Client: The target is a GIY-YIG nuclease family protein from Bacteroidota.

Target sequence: MYFAYVIQCINFPDYFYKGHCENLEVRLKQHNSLKTKSNKHYAPFRIVYFEPFDTRDQAILKEKYWKTGAGRRYLQKILITVP

Starting antibody Fv, each chain numbered sequentially: VH: QVQLVQSGAEVKKPGSSVKVSCKASGGSLYNRPVGWVRQAPGQGLEWVGSVLAILDITNYARKFQGRVTITADKSSNIAYMELTSLRFEDTAVYYCARALHNYIIGDDGGIAGPLDVWGQGTTVTVSS VL: QSALTQPPSASGSPGQSVTISCTGTYNDIGRYNLVSWYQQHAGKVPKLMIFEVNRRPSGVPDRFSGSKSGNTASLTVSGLQAEDEADYYCSSPSDDDDADVFGGGTKLTVL

This is the structural model for those sequences.
């Protein structure tokens, strides 16, 4: 079981990160540590959206879609900013 | 095709408890929100609570806080709703439903999602 | 009871269009683009017709459409058919409840 996910920075609620993984909780813990080089300056994060997939390639394709203009507009429509 | 089959009708006295089961076939309850919605006779739909087992997140409607427990068992693929301190106004049909999407809302990480697959409902009657 | 206000009834003749409103607040419909609509025929379980304001699940005909403006969401049923006679409920996440809330329901009658 694989996942495509979206996490939101708690302290900068307009900052989102999109990724894929096999285990959501483990991956979130990695993002909330200093181990994730690309976004460590924005920890802590919370999960705001995910989709499960049978294959890694399906999860990767969904992540790639969310990084396109159309995918970003979809996520902006459904993503929830917490005050 | 995912199907949800609920436990049978129950007649309960005020002050007692009820535990309704919801078994899924053809798909998992583990990685999707499972919501519980009730409908009193002649009334509308009322959300009771939800569970997202993969993230160990549970949230309950405020009016049920302290009286409801919602769980899901990964290995059996069964979700449960237990409602305690039953009152006459708890007489309703109780539905389980599986959400199409996994939205996590609010500061407390509440679960939201459109309820796509519904169980057949379980009638709970609270009567003296 | 219900946080979202719907008219208690609506009606139309076959082939016409009917719009059902769902009015909430800034803290629910106004805030989220996650409005859903459910159809319930008498004695049946609810069926998801619209989600994310205007999306249809597979198998729902395109004569069902959704929109929102400010704090009000709308379900439009065009080309009205006899089988559309049912109760319709809107829903949205709500910050006031940290949960989903439902409208009170609208009974749609096909004349």

Consultant: Every structure and outcome here is a computed prediction, untested by experiment.

Client: Does VH I54G + Y103V outperform the starting design?

Consultant: No, it is predicted to underperform badly, with no reliable placement on the target. Ile54 lies against target Phe3 and Phe50, and Tyr103 against target Tyr49 and Ile78. Both substitutions remove nonpolar surface, and either could be responsible.

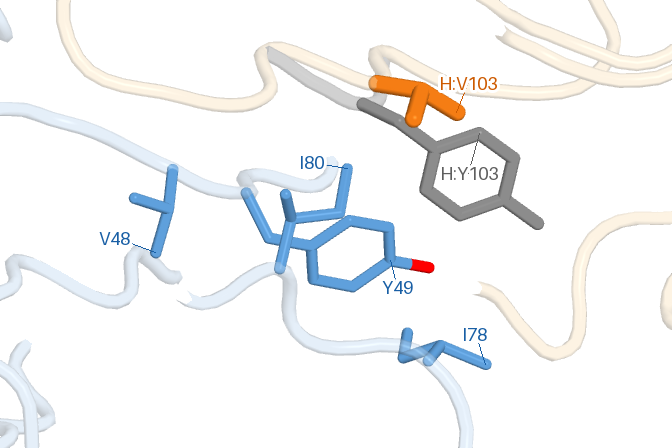
VH Y103V overlaid on the parent's pose near target Tyr49 and Ile78, with the old side chain gray, the new orange and target residues blue. These views use one predicted model apiece and draw its polar contacts as dashes; only those that persist from model to model count as bonds in the text.

Client: Is VH I105G a stronger binder?

Consultant: No, it is predicted to be far weaker, with no settled pose. Ile105 only grazes target Arg46, so lost contact explains little. Glycine may make CDR-H3 too flexible.

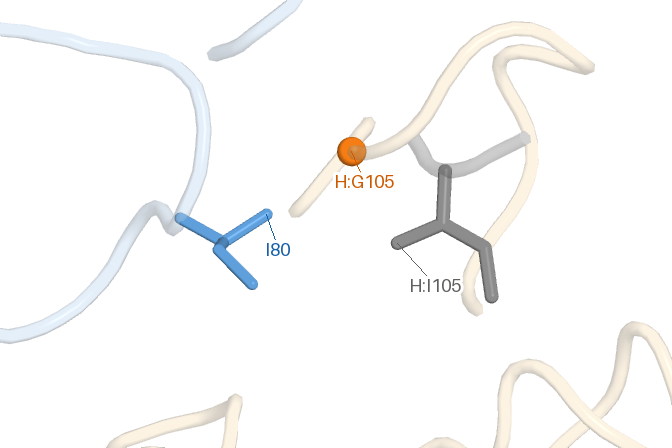
VH I105G beside target Ile80.

Client: After VH D107V + VL E52Y, is binding more or less avid?

Consultant: Much less avid in the prediction, which finds no dependable complex. Asp107 has no stable contact, but Glu52 hydrogen-bonds to target Tyr74, touches Ile78 and bonds through its backbone to Lys77. A bulky tyrosine may not fit there.

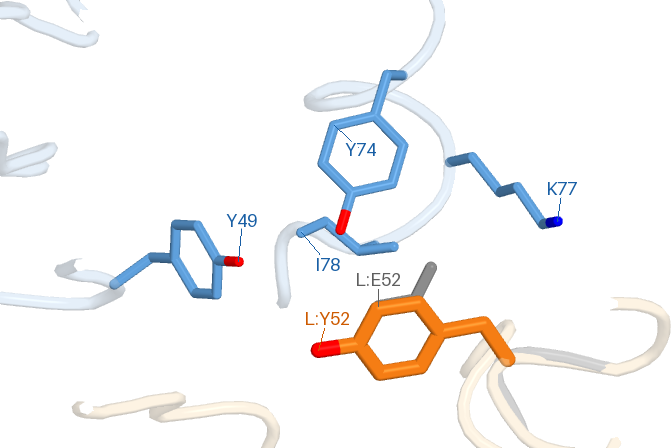
VL E52Y overlaid on the parent's pose near target Tyr74, Lys77 and Ile78.

Client: Suppose VH R32T + N102Y were present. Would the binder be poorer?

Consultant: Yes, far poorer by prediction, and its placement is uncertain. Arg32 rests on target Pro52, while Asn102 hydrogen-bonds to the backbone of target Phe50. A ring could disrupt that close polar fit, though neither substitution is isolated.

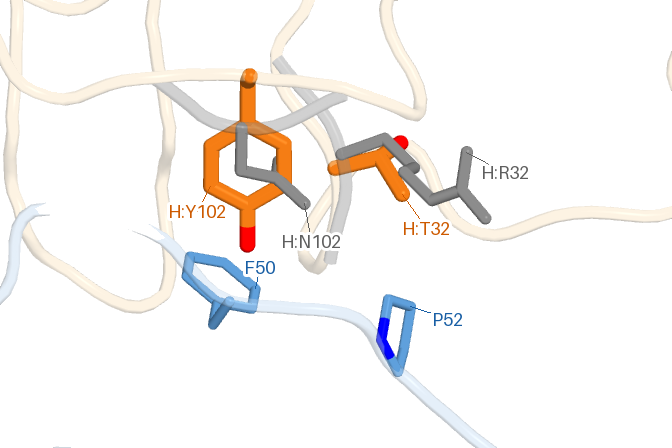
VH R32T + N102Y overlaid on the parent's pose near target Phe50 and Pro52.

Client: Would VH N102S + I104L be preferred over the parent, the best design so far?

Consultant: No, the parent is predicted to bind better. Leu104 keeps isoleucine's contacts with target Ile47 and Val48, backbone bond included, and VH Asn31 gains target Phe3. Ser102 still touches target Phe50 but loses the hydrogen bond, perhaps because it is shorter.

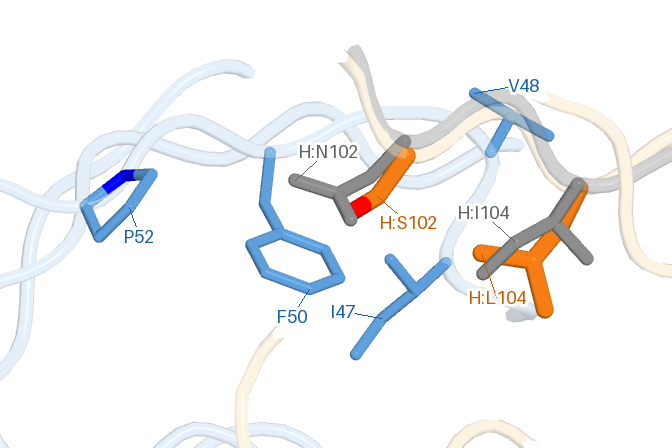
VH N102S + I104L with target Ile47, Val48 and Phe50.

Client: Does VH I104L + VL N33R outperform the parent?

Consultant: No, it falls far behind, with no convincing modelled pose. Leu104 allowed one last round, so suspicion falls on Arg33. It replaces an asparagine bonded to the backbone of target Lys77, putting positive charge near that lysine.

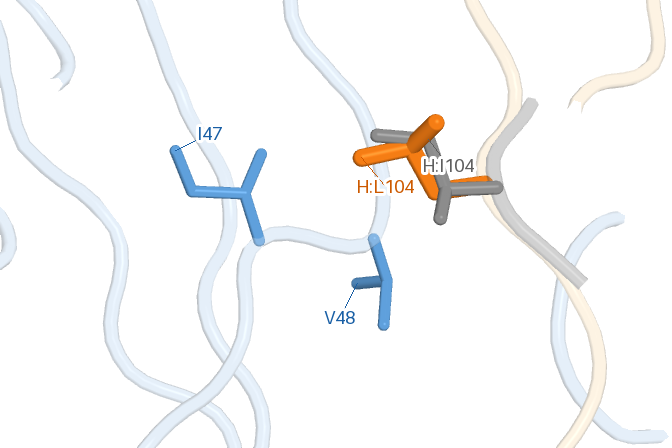
VH I104L beside target Ile47 and Val48.

Client: Is VH I54T + I105P + VL R55K a stronger binder?

Consultant: No, it is predicted to be much weaker and cannot be placed reliably. Threonine brings polarity to target Phe3 and Phe50, proline constrains CDR-H3, and lysine may miss Arg55's hydrogen bond to target Tyr74. Any could contribute.

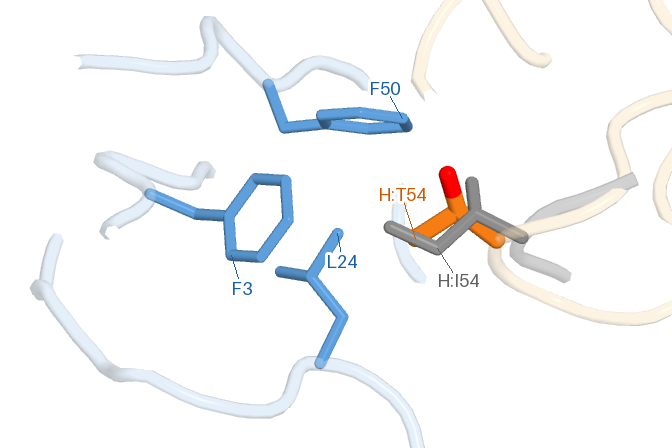
VH I54T near target Phe3 and Phe50.

Client: After VH N31V + VL N54D, is binding more or less avid?

Consultant: More avid, the prediction suggests, so this becomes the parent. Val31 keeps target Pro52 and adds Phe3, a nonpolar pair suited to valine. Asp54 turns a hydrogen bond with target Lys77 into a salt bridge. Both plausibly help.

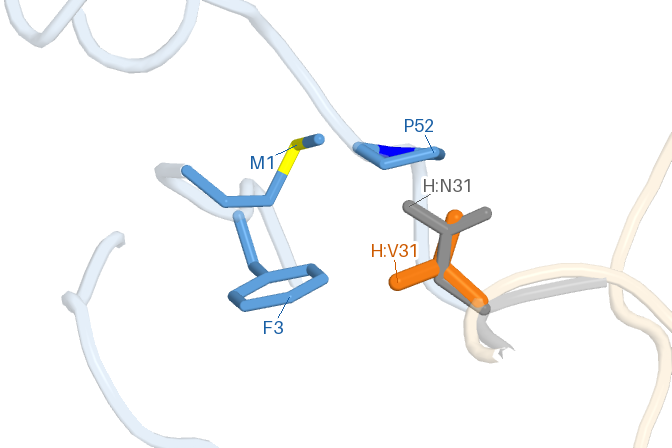
VH N31V with target Met1, Phe3 and Pro52.

Client: Suppose VH N102F + VL R31Y were present. Would the binder be poorer?

Consultant: Yes, poorer by prediction. Phe102 spreads across target Val48, Tyr49 and Phe50. Tyr31 covers target Ile80, which arginine only brushed, and reaches Thr81 and the Val82 backbone. But the hydrogen bonds from VH 102 and 104 to the target backbone vanish, as do contacts with target Leu24 and between VH Tyr103 and Tyr49. Extra surface apparently cannot compensate.

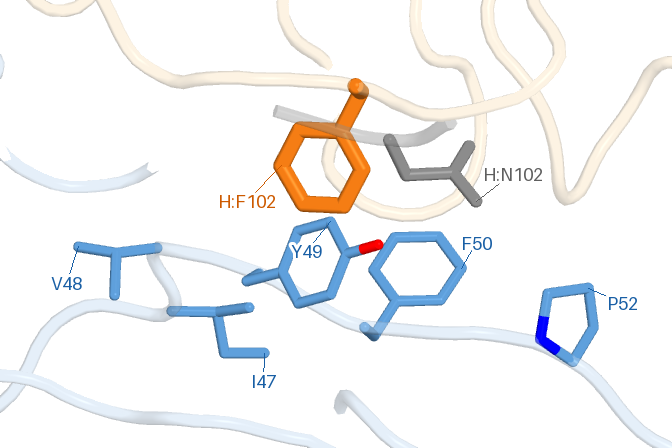
VH N102F with target Val48, Tyr49 and Phe50.

Client: Would VH I54A + VL Y32K be preferred over the parent?

Consultant: No, the parent is predicted to bind far better. Ala54 gives up target Phe3 and Phe50 and merely skims Glu25. Lys32 gains target Ile80 where tyrosine had no stable contact, but VH Tyr103 loses target Ile78. Alanine is probably too small for the aromatic patch.

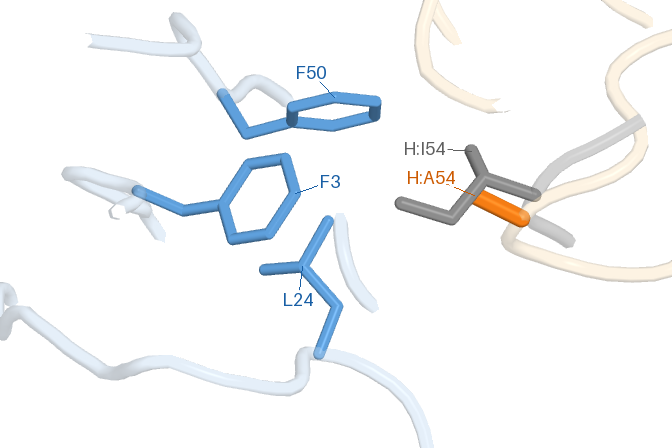
VH I54A near target Phe3 and Phe50.

Client: Does VH L55F + H101F outperform the parent?

Consultant: No, it is predicted to do much worse, with no trustworthy pose. Leu55 nestles among target Leu24, Ile47 and Phe50, where a ring may be crowded. Phe101 also cannot make histidine's hydrogen bond to target Tyr49.

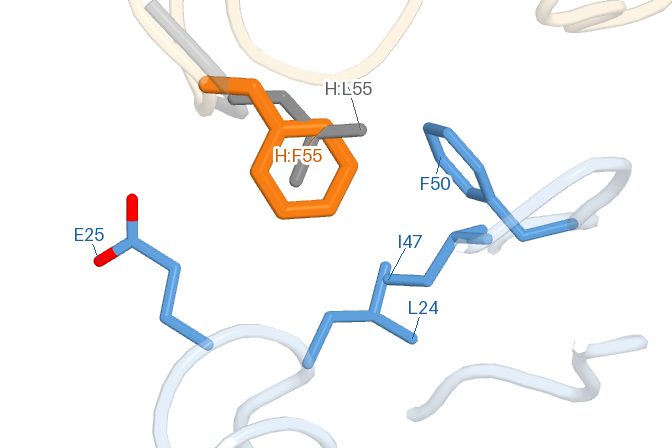
VH L55F near target Leu24, Ile47 and Phe50.

Client: Is VH R32Y a stronger binder?

Consultant: Yes, it is predicted to be stronger and becomes the parent. Arg32 hardly reaches target Pro52 by now, whereas Tyr32 sits against it. Aromatic faces pair well with proline rings, which likely explains the gain.

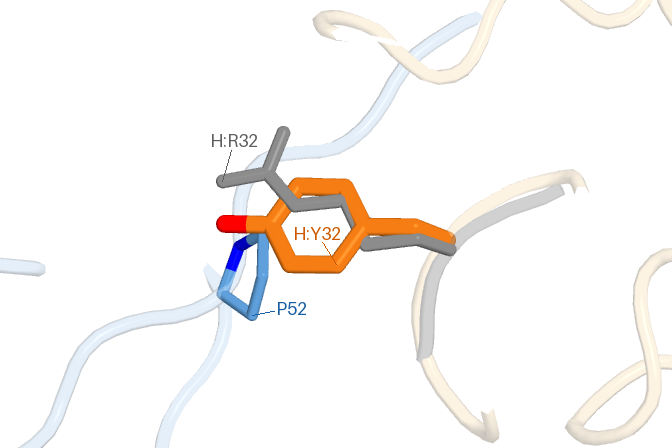
VH R32Y beside target Pro52.

Client: After VH G109L, is binding more or less avid?

Consultant: Less avid, as computed. Leucine makes fuller contact with target Arg46 than glycine does, so contacts don't explain the drop. The loop may need glycine's backbone freedom.

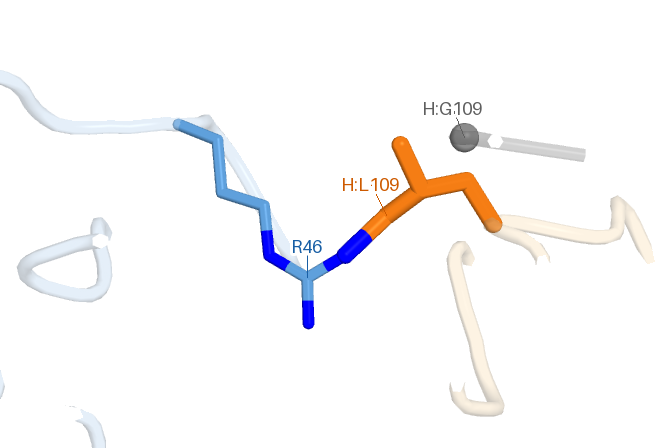
VH G109L beside target Arg46.

Client: Suppose VL R55L + D100M were present. Would the binder be poorer?

Consultant: Yes, much poorer by prediction. Leu55 loses arginine's hydrogen bond to target Tyr74, and position 100 has no lasting contact either way. VH Asn102 also lets go of target Phe50, and VH Tyr103 of Tyr49, suggesting an indirect disturbance of CDR-H3.

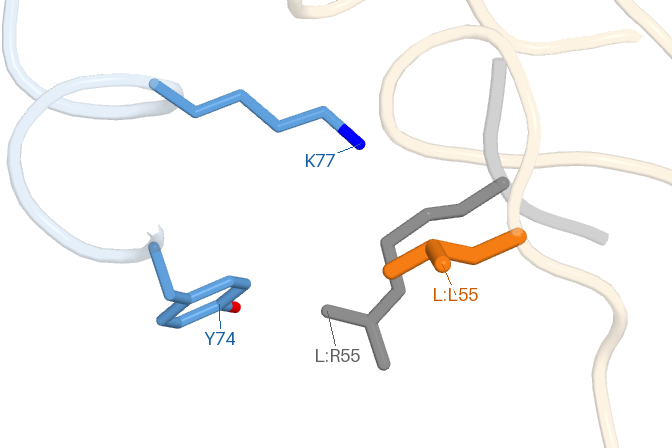
VL R55L near target Tyr74 and Lys77.

Client: Would VH P33I + Y103N + VL R55L be preferred over the parent?

Consultant: Yes, it is predicted to bind better and becomes the parent. Leu55 again loses the bond to target Tyr74, so that bond is dispensable here. Asn103 keeps target Tyr49 but drops Ile78, and position 33 stays off the target. VH His101 now bonds to Tyr74, VH Val31 reaches target Met1, and VH Asn102 bonds to target Phe50 through its backbone instead of its side chain. The loops may seat better, but no single substitution can be credited.

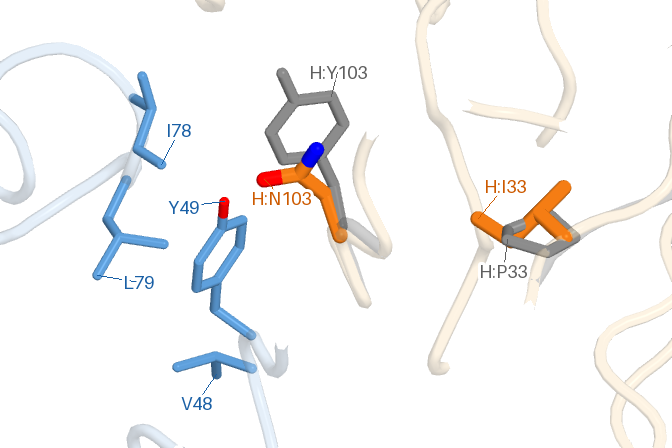
VH P33I + Y103N with target Tyr49 and Ile78.

Client: Does VH Y32R + I104L outperform the parent?

Consultant: No, it is predicted to underperform. Arg32 still touches target Pro52 but undoes an earlier gain. Leu104 keeps target Ile47 and Val48, yet loses Phe50 and the backbone bond to Val48. VH Asn102's backbone bond and VH Leu55's contact with Ile47 also go, suggesting a looser fit along the strand.

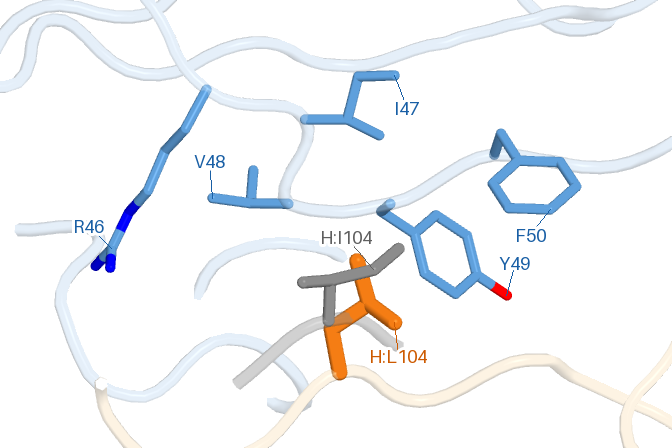
VH I104L with target Ile47, Val48 and Phe50.

Client: Is VH I104V + G106L a stronger binder?

Consultant: Yes, it is predicted to be stronger and is carried forward. Position 106 keeps its backbone bond to target Arg46, but Val104 moves to target Tyr49. CDR-H3 appears to slip by one residue: Ile105 takes over target Ile47, Val48 and Phe50, and Asn103 pairs with Phe50's backbone. His101 shifts to target Glu51 and Pro52, leaving Asn102 to bond with Tyr49 and Tyr74, while Asp107 forms a salt bridge with Arg46. Which substitution drives this is unresolved.

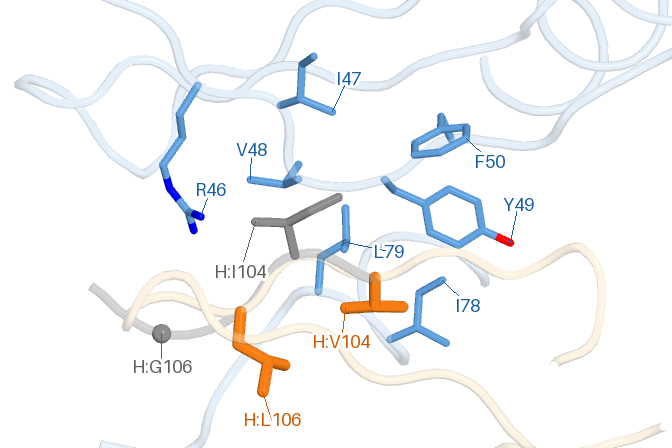
VH I104V + G106L along target Arg46 to Phe50.

Client: After VH L55Y + VL D54L, is binding more or less avid?

Consultant: Far less avid in the prediction, with no clear pose. Leu54 cannot keep aspartate's salt bridge to target Lys77, and Tyr55 puts a bulky ring where leucine fits against target Ile47 and Phe50. Either could hurt.

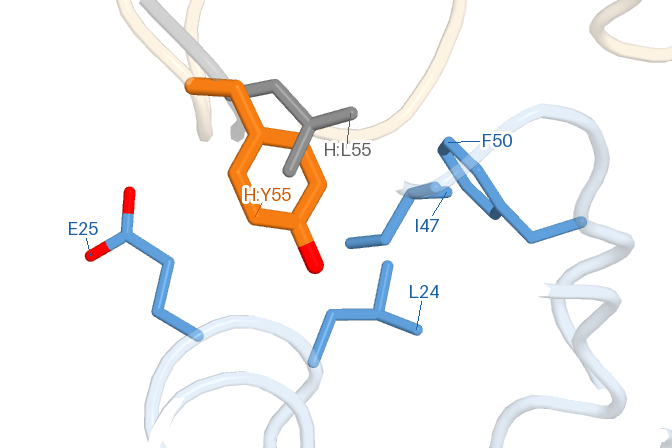
VH L55Y overlaid on the parent's pose near target Ile47 and Phe50.

Client: Which design is best overall?

Consultant: The one carrying VH N31V + R32Y + P33I + Y103N + I104V + G106L and VL N54D + R55L. It is predicted to bind far better than the start, with a confidently modelled interface.

Its sequence: VH: QVQLVQSGAEVKKPGSSVKVSCKASGGSLYVYIVGWVRQAPGQGLEWVGSVLAILDITNYARKFQGRVTITADKSSNIAYMELTSLRFEDTAVYYCARALHNNVILDDGGIAGPLDVWGQGTTVTVSS VL: QSALTQPPSASGSPGQSVTISCTGTYNDIGRYNLVSWYQQHAGKVPKLMIFEVDLRPSGVPDRFSGSKSGNTASLTVSGLQAEDEADYYCSSPSDDDDADVFGGGTKLTVL

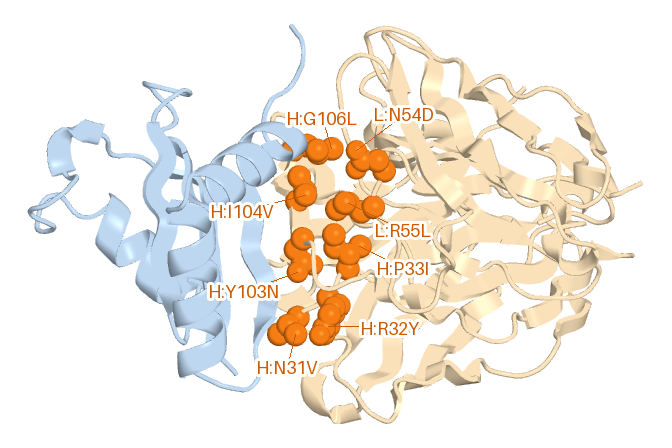
The whole final complex, with the target pale blue, the binder pale orange and side chains that differ from the start as orange spheres.

Client: What does this target want from a binder?

Consultant: The predictions favor a CDR-H3 that hydrogen-bonds along the target strand from Arg46 to Phe50, with asparagines at VH 102 and 103 and a branched nonpolar residue, here VH Ile105, over Ile47 and Val48. The target patch of Phe3, Ile47, Phe50 and Pro52 suits aliphatic residues at VH 31, 52, 54 and 55, plus tyrosine at VH 32. Target Tyr74 and Lys77 suit the polar set of VL Asn33, Glu52 and Asp54, and target Arg46 pairs with VH Asp107.

They disfavor glycine at VH 105 and leucine at VH 109. With less certainty, because these came in combinations, avoid shrinking VH 54, rings at VH 55 or 102, leucine at VH 104, and replacing that polar VL set. Added contact seems a poor trade when it costs backbone hydrogen bonds to the strand.